The target is a metal-binding protein from Leadbettera azotonutricia.

Target sequence: MSMKEQFEEALRGKAWEWGVVSTGDLIFSPELHKACEQNVCGNYNKNWGCPPGNGTLEELKAKILAFPKAMVFTTKYDLEDSFDFEGMEVAGEAHRKLTVEMMERFGKTNPVYGAGCCTVCKECSYPEPCRFPGKAVSAVEAAGISVGDLSRTAGVKYNNGESTVTYFSMLLFNE

Starting minibinder: NYYRELYEKAQKVFEEYKATEDIAEGKEILRRLEPLLIELLGTDDKEIKSKSERMLEMARARQ

In silico complex, binder last:
Amino acid sequence: MSMKEQFEEALRGKAWEWGVVSTGDLIFSPELHKACEQNVCGNYNKNWGCPPGNGTLEELKAKILAFPKAMVFTTKYDLEDSFDFEGMEVAGEAHRKLTVEMMERFGKTNPVYGAGCCTVCKECSYPEPCRFPGKAVSAVEAAGISVGDLSRTAGVKYNNGESTVTYFSMLLFNE
Amino acid sequence: NYYRELYEKAQKVFEEYKATEDIAEGKEILRRLEPLLIELLGTDDKEIKSKSERMLEMARARQ
Repeated sequence: MSMKEQFEEALRGKAWEWGVVSTGDLIFSPELHKACEQNVCGNYNKNWGCPPGNGTLEELKAKILAFPKAMVFTTKYDLEDSFDFEGMEVAGEAHRKLTVEMMERFGKTNPVYGAGCCTVCKECSYPEPCRFPGKAVSAVEAAGISVGDLSRTAGVKYNNGESTVTYFSMLLFNE
Repeated sequence: NYYRELYEKAQKVFEEYKATEDIAEGKEILRRLEPLLIELLGTDDKEIKSKSERMLEMARARQ
């Protein structure tokens, strides 16, 4: 089976949508990368999946562009209403669990980028050396990639209806 | 009834924000949302009040 077919088999019944992109079509925003320095999410300089520990924008971009393709995948969750923040947090945890499952299966050869910080460990070892070198899951947005741009490039929906939330991850591959 | 209807209105405005791709338009939608959220803080419904407070924080941070 091709890598695409292996990813699709692993995602079937777990992810909402997926699509393959050329990494050359990805948009890398310096402004979005810089926004991480404002520590709005709380993980800047605290996690190997976030800046500065995961690298400069140029380093992250170069790592992504070393692969010709990415498999983008989403999860979709129904919320109690549009302001169901607890539901969004639970959904995000479920999405990151799927992302870690994909990293565990494919991450030796297929770098994985996720929603928010790396959650491979219950408590990240940063700034001490990562317990799983090469397997830390970097945030998609840390590379300056917005999920809105990613959805358009991959042909997957960013908004899946009222009172829903959609999370994004991607895996890099050669063919 | 008043606050429930206002809460539903505020959610509709937030859904407009989520559907908007233009950054400047999105910020204007959040400016329309903010007064509704401030009014909602007057409710006796603890769930509505708490969710409206958290949404107000988000709206202010993204303007």

All structures and outcomes here are computed from models of the interface, not measured.

## Trial 1: Y7F, K18R, K51D

In the starting binder, Tyr7 hydrogen-bonds to target Asp81, Lys18 hydrogen-bonds to the backbone of target Thr164, and Lys51 forms a salt bridge with Asp81. Tyr7 and Lys51 also lie against target Phe83. The variant ranks far worse, with no reliable docked structure. Asp81 may be central, since Y7F removes its hydroxyl partner and K51D confronts it with a like charge.

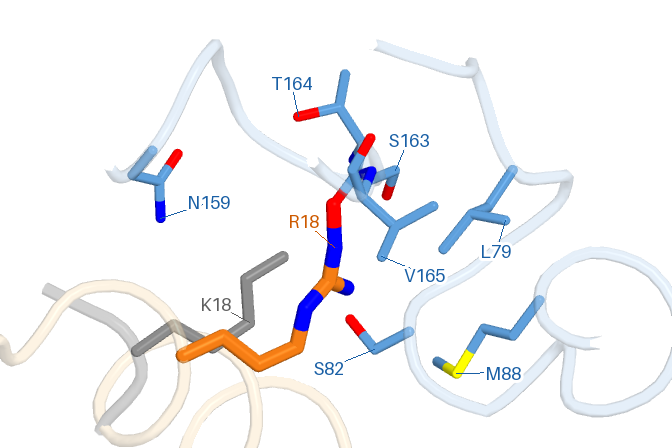
K18R near target Ser163 and Thr164, with the old side chain gray, the new one orange and the target's residues blue. These views use one predicted model apiece and draw its polar contacts as dashes; the text counts only contacts that most of the models share.

## Trial 2: E15Q, E47N, R54E

The binder's Glu15 hydrogen-bonds to target Ser82 and the Ser163 backbone, while Glu47 sits near the similarly charged target Glu80. Arg54 rests on target Phe85 and pairs with Glu89. Together these substitutions are predicted to be very harmful, and the binder's placement becomes uncertain. Reversing the charge facing Glu89 is a plausible cause.

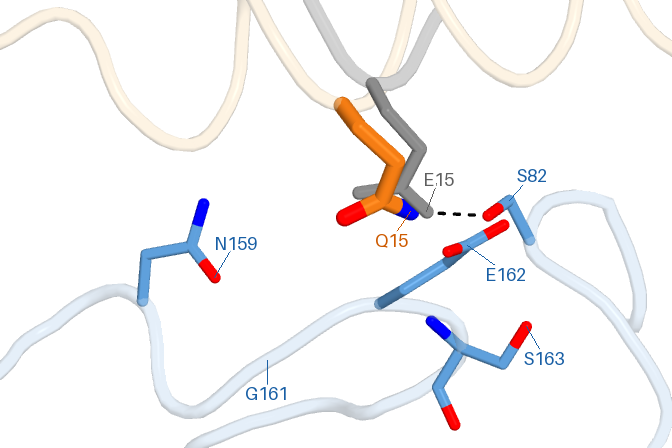
E15Q with target Ser82, Glu162 and Ser163.

## Trial 3: S50K, A59V

Neither Ser50 nor Ala59, in the binder's third helix, touches the target consistently. The variant outperforms the parent in silico. Lys50 reaches target Glu86 to form a salt bridge, the likelier source of the gain because Val59 makes no lasting contact. Both substitutions carry forward into the new parent.

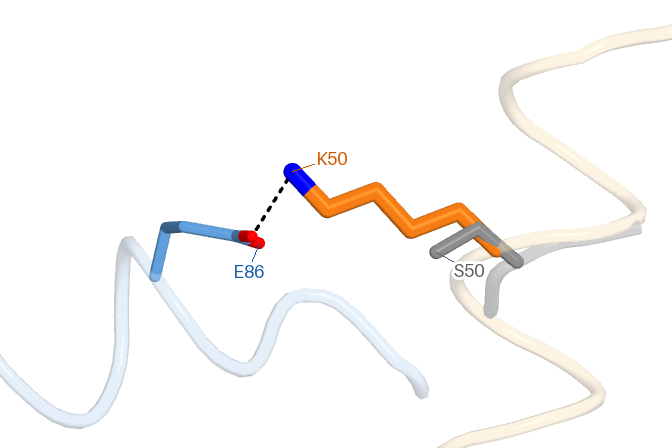
S50K with target Glu86.

## Trial 4: E47D, M55F

Binder Glu47 neighbors target Glu80, and Met55 packs against target Phe83 and Phe85. This pair makes a much poorer predicted binder. Asp47 has no persistent partner, while Phe55 keeps Phe83 but trades Phe85 for target Met88. A rigid ring may fit this space less well than flexible methionine.

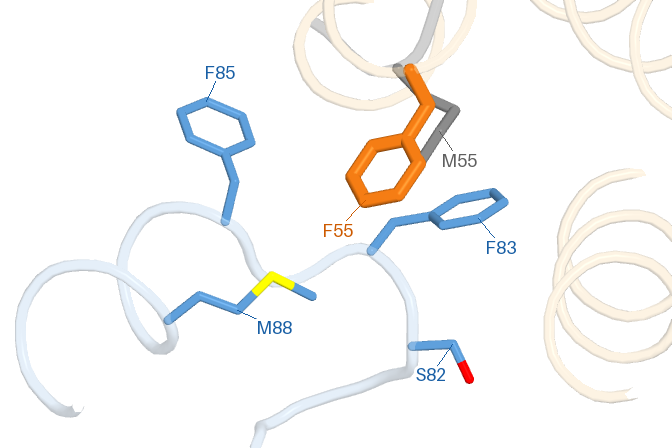
M55F among target Phe83, Phe85 and Met88.

## Trial 5: Y7P, E15P, K50Y

Tyr7 and Glu15 link the binder's first helix to target Asp81, Ser82 and Ser163, and Lys50 pairs with target Glu86. The substitutions are predicted to impair binding severely, leaving no trustworthy complex. Proline lacks the backbone NH a helix needs, so the first helix may distort as well as lose its polar contacts.

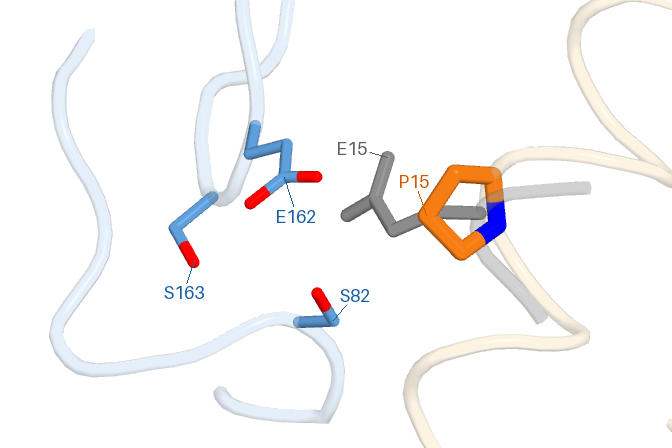
E15P laid onto the parent's pose, near target Ser82, Glu162 and Ser163.

## Trial 6: E15R, E21Q, E47L

Binder Glu15 touches target Ser82, Glu162 and Ser163. Glu21, in a loop, pairs with target Arg152, and Glu47 lies by target Glu80. The variant ranks worse. Arg15 keeps the Ser82 bond and gains a salt bridge with Glu162, but loses the Ser163 backbone. Gln21 hydrogen-bonds to target Ser146 and Arg152, and Leu47 finds no regular contact. The new bonds may not repay the lost backbone bond and Arg152 salt bridge.

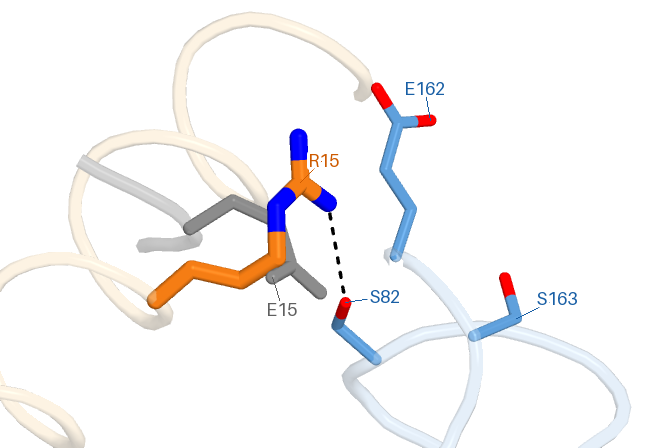
E15R with target Ser82, Glu162 and Ser163.

## Trial 7: F14Y, R54Q

The binder's Phe14 lies against target Phe83, while Arg54 spans target Phe85 and Glu89. The variant badly underperforms in silico. Tyr14 and Gln54 keep their aromatic neighbors, but the Glu89 salt bridge disappears and the binder shifts position. The lost charge or the added hydroxyl could be responsible.

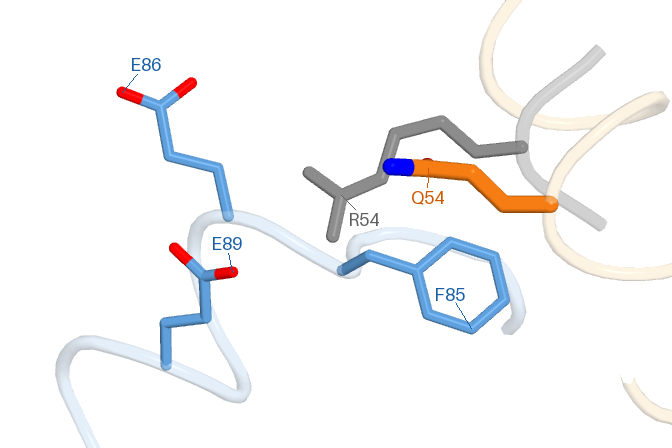
R54Q with target Phe85, Glu86 and Glu89.

## Trial 8: Y7E, E47F, R54K

In the parent, Tyr7 contacts target Asp81 and Phe83, Glu47 is near target Glu80, and Arg54 meets target Phe85 and Glu89. The combination is predicted to be very harmful, and its docking is unresolved. Y7E probably costs aromatic packing while placing acid beside acid, so lysine at 54 cannot be judged separately.

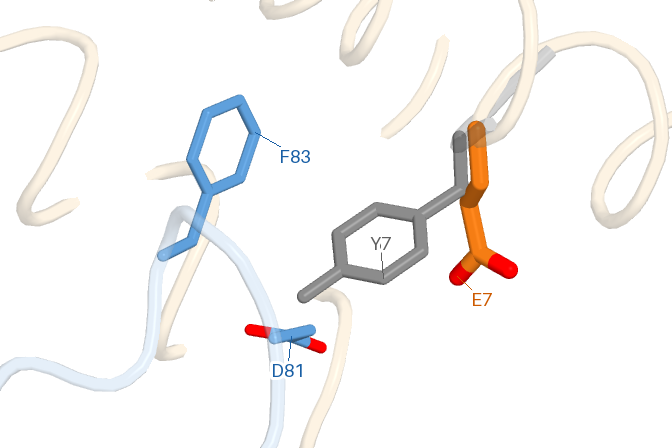
Y7E laid onto the parent's pose, beside target Asp81 and Phe83.

## Trial 9: F14L, R54N

Binder Phe14 and Arg54 cover target Phe83 and Phe85 respectively, with Arg54 also bridging to Glu89. A far poorer predicted binder results, with no dependable orientation. Both replacements are smaller and may leave the target's rings poorly covered, and asparagine cannot form the salt bridge.

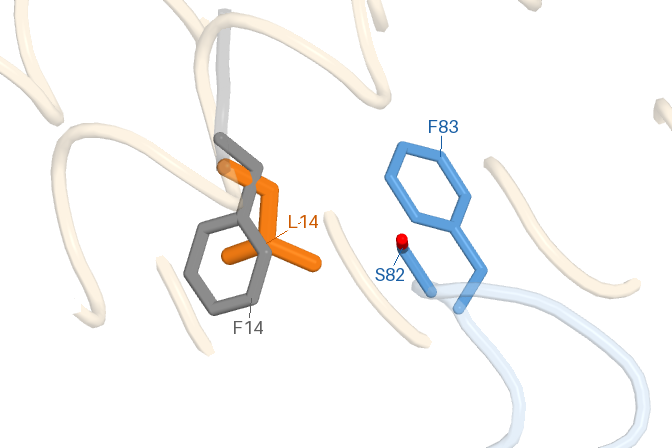
F14L beside target Ser82 and Phe83.

## Trial 10: K18A, K51E

The parent's Lys18 bonds to the target's Thr164 backbone, and Lys51 now pairs with both Glu80 and Asp81 on the target. The variant ranks much worse and cannot be placed with confidence. As in trial 1, an acid at 51 likely repels this acidic loop, although both trials also alter Lys18.

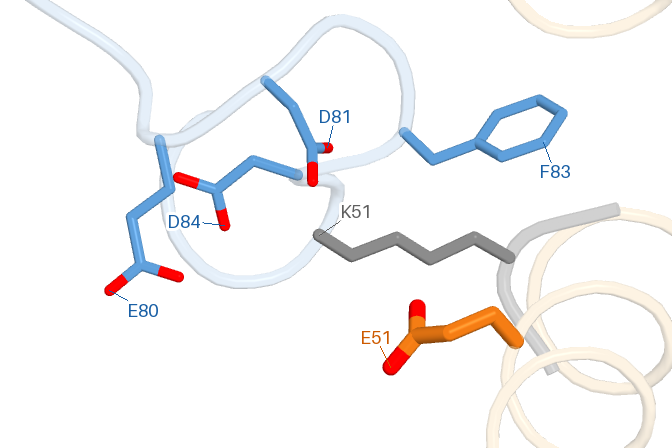
K51E facing target Glu80, Asp81, Phe83 and Asp84.

## Trial 11: F14L, E15R, K50Q

Binder Phe14 touches target Phe83, Glu15 bonds to target Ser82 and Ser163, and Lys50 pairs with target Glu86. These changes are predicted to impair binding greatly, and no convincing complex emerges. Arg15 still allowed docking in trial 6, which casts suspicion on the missing ring at 14 or charge at 50.

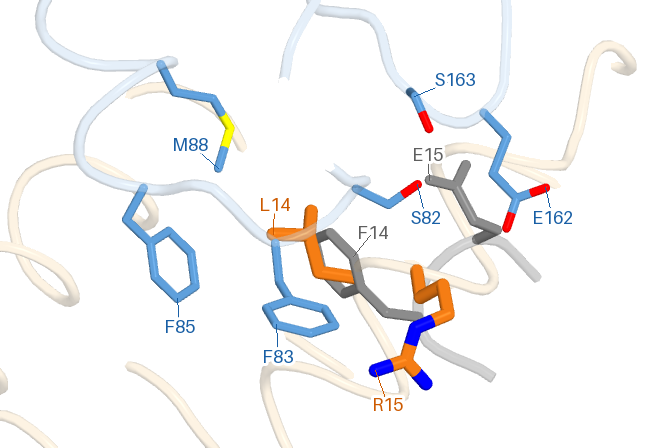
E15R and F14L near target Ser82, Phe83, Glu162 and Ser163.

## Trial 12: Q11E, E21K, M55I

The binder's Gln11 lies along target residues Asp81 to Phe83 and bonds to the Ser82 backbone. Glu21 pairs with target Arg152, and Met55 touches target Phe83 and Phe85. The variant underperforms heavily in silico, without a credible binding mode. Repulsion is a reasonable explanation, since Glu11 would sit by Asp81 and Lys21 by Arg152.

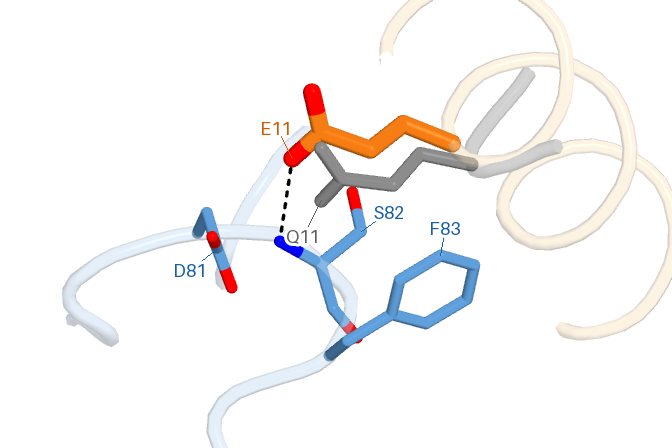
Q11E with target Asp81, Ser82 and Phe83.

## Trial 13: Y7R, E15S, E21D

In the parent, Tyr7 engages target Asp81 and Phe83, Glu15 reaches target Ser82 and Ser163, and Glu21 meets target Arg152. The set ranks far worse, with its placement again uncertain. Arginine complements Asp81 in charge but may not replace tyrosine's packing, and Ser15 and Asp21 may be too short to reach the old partners.

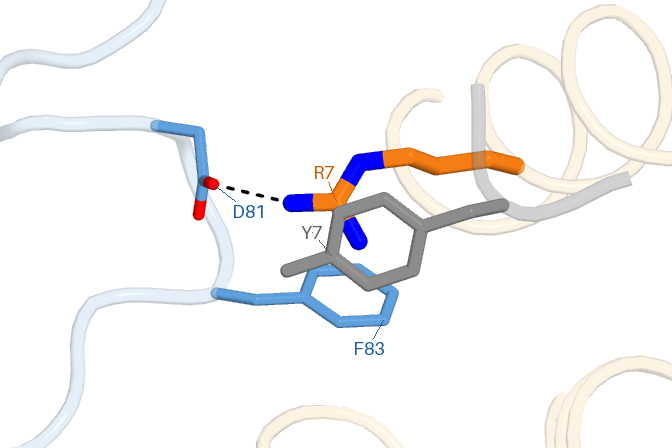
Y7R beside target Asp81 and Phe83.

## Trial 14: E47K, K51R, M58F

In the binder's third helix, Glu47 faces target Glu80, Lys51 pairs with Glu80 and Asp81, and Met58 has no sustained target contact. The substitutions are predicted to be helpful. Lys47 turns a like-charge encounter into a salt bridge with Glu80, and Arg51 extends its position's salt bridges to target Asp84 and Glu86. Phe58 makes no steady contact, so better charge matching is the likely reason. All three enter the parent.

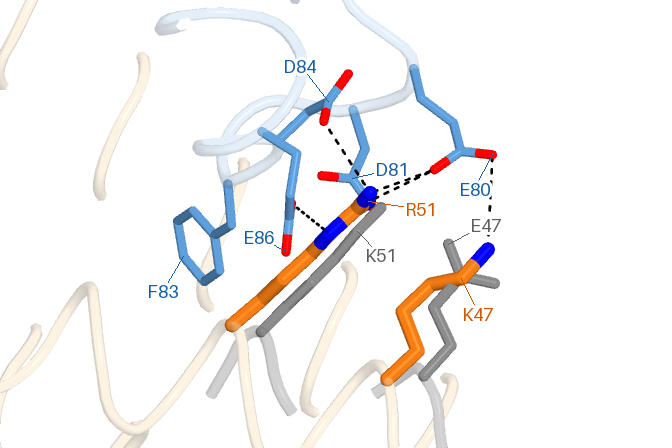
K51R and E47K with target Glu80, Asp81, Asp84 and Glu86.

## Trial 15: E21I, R51K, S52N

Binder Glu21 now only grazes target Arg152, Arg51 pairs with the acids from target Glu80 to Glu86, and Ser52 has no regular partner. The result is a better predicted binder. Ile21 packs against target Gly148 and Tyr158, Lys51 retains the Glu80 and Asp81 bridges, and Asn52 brushes target Phe83. Binder Phe58 also settles onto target Phe85, and Phe14 onto target Ser82. The added packing probably outweighs the bridges given up. This variant becomes the parent.

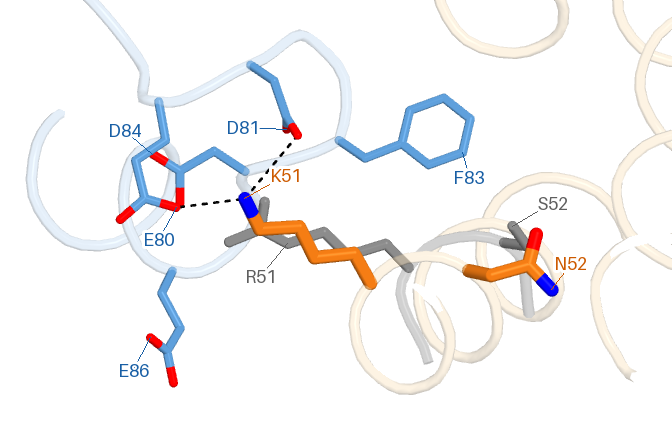
R51K and S52N near target Glu80, Asp81 and Phe83.

## Trial 16: K47R, R54Y, M55I

The parent's Lys47 pairs with target Glu80, Arg54 contacts target Phe85 and Glu89, and Met55 touches target Phe83 and Phe85. The variant underperforms in silico. Arg47 and Ile55 keep the same partners, while Tyr54 keeps Phe85 but loses the Glu89 salt bridge. That loss is the likeliest cause, consistent with the other replacements of Arg54, though none was tested alone.

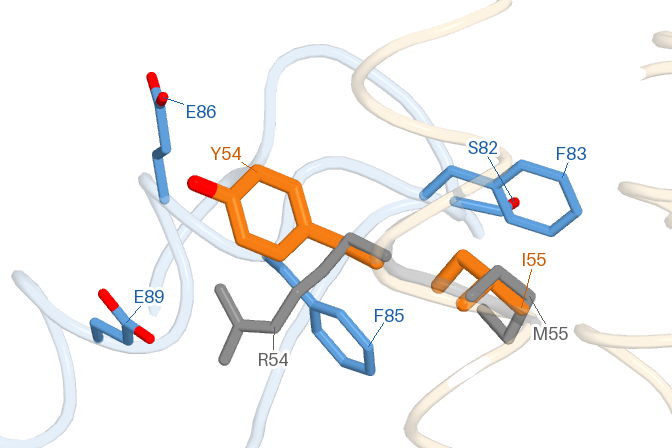
M55I and R54Y with target Phe83, Phe85 and Glu89.

## What the target wants

The best design comes from trial 15 and ranks far better than the start, with a confidently predicted interface. It carries E21I, E47K, S50K, S52N, M58F and A59V.

Final sequence: NYYRELYEKAQKVFEEYKATIDIAEGKEILRRLEPLLIELLGTDDKKIKKKNERMLEFVRARQ

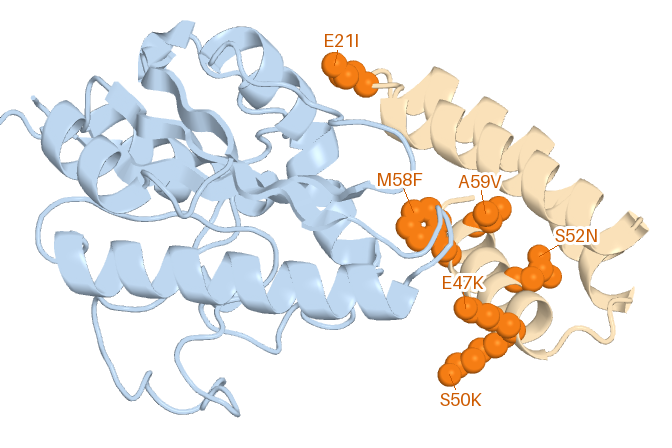
The final complex, with the target pale blue, the binder pale orange and side chains that differ from the start as orange spheres.

The predictions favor a close-fitting, largely nonpolar surface around the target's two loop-and-helix phenylalanines. Binder Tyr7, Ala10, Phe14, Leu37 and Met55 surround target Phe83, while Met55 and Phe58 meet Phe85. Nonpolar Ile21 adds packing on target Gly148 and Tyr158.

Around this core they favor positive charge on the binder's third helix: lysine at 47 for target Glu80, lysine at 50 for Glu86, lysine or arginine at 51 for Glu80 and Asp81, and arginine at 54 for Glu89. On the first helix, they favor keeping the hydrogen bonds from Tyr7 to target Asp81 and from Gln11, Glu15 and Lys18 to the target backbone at Ser82, Ser163 and Thr164.

Because substitutions were always combined, individual blame remains an inference. Still, the predictions argue against acids facing the target's stretch from Glu80 to Glu89, prolines in the first helix, and replacing binder Tyr7, Phe14, Glu15, Arg54 or Met55.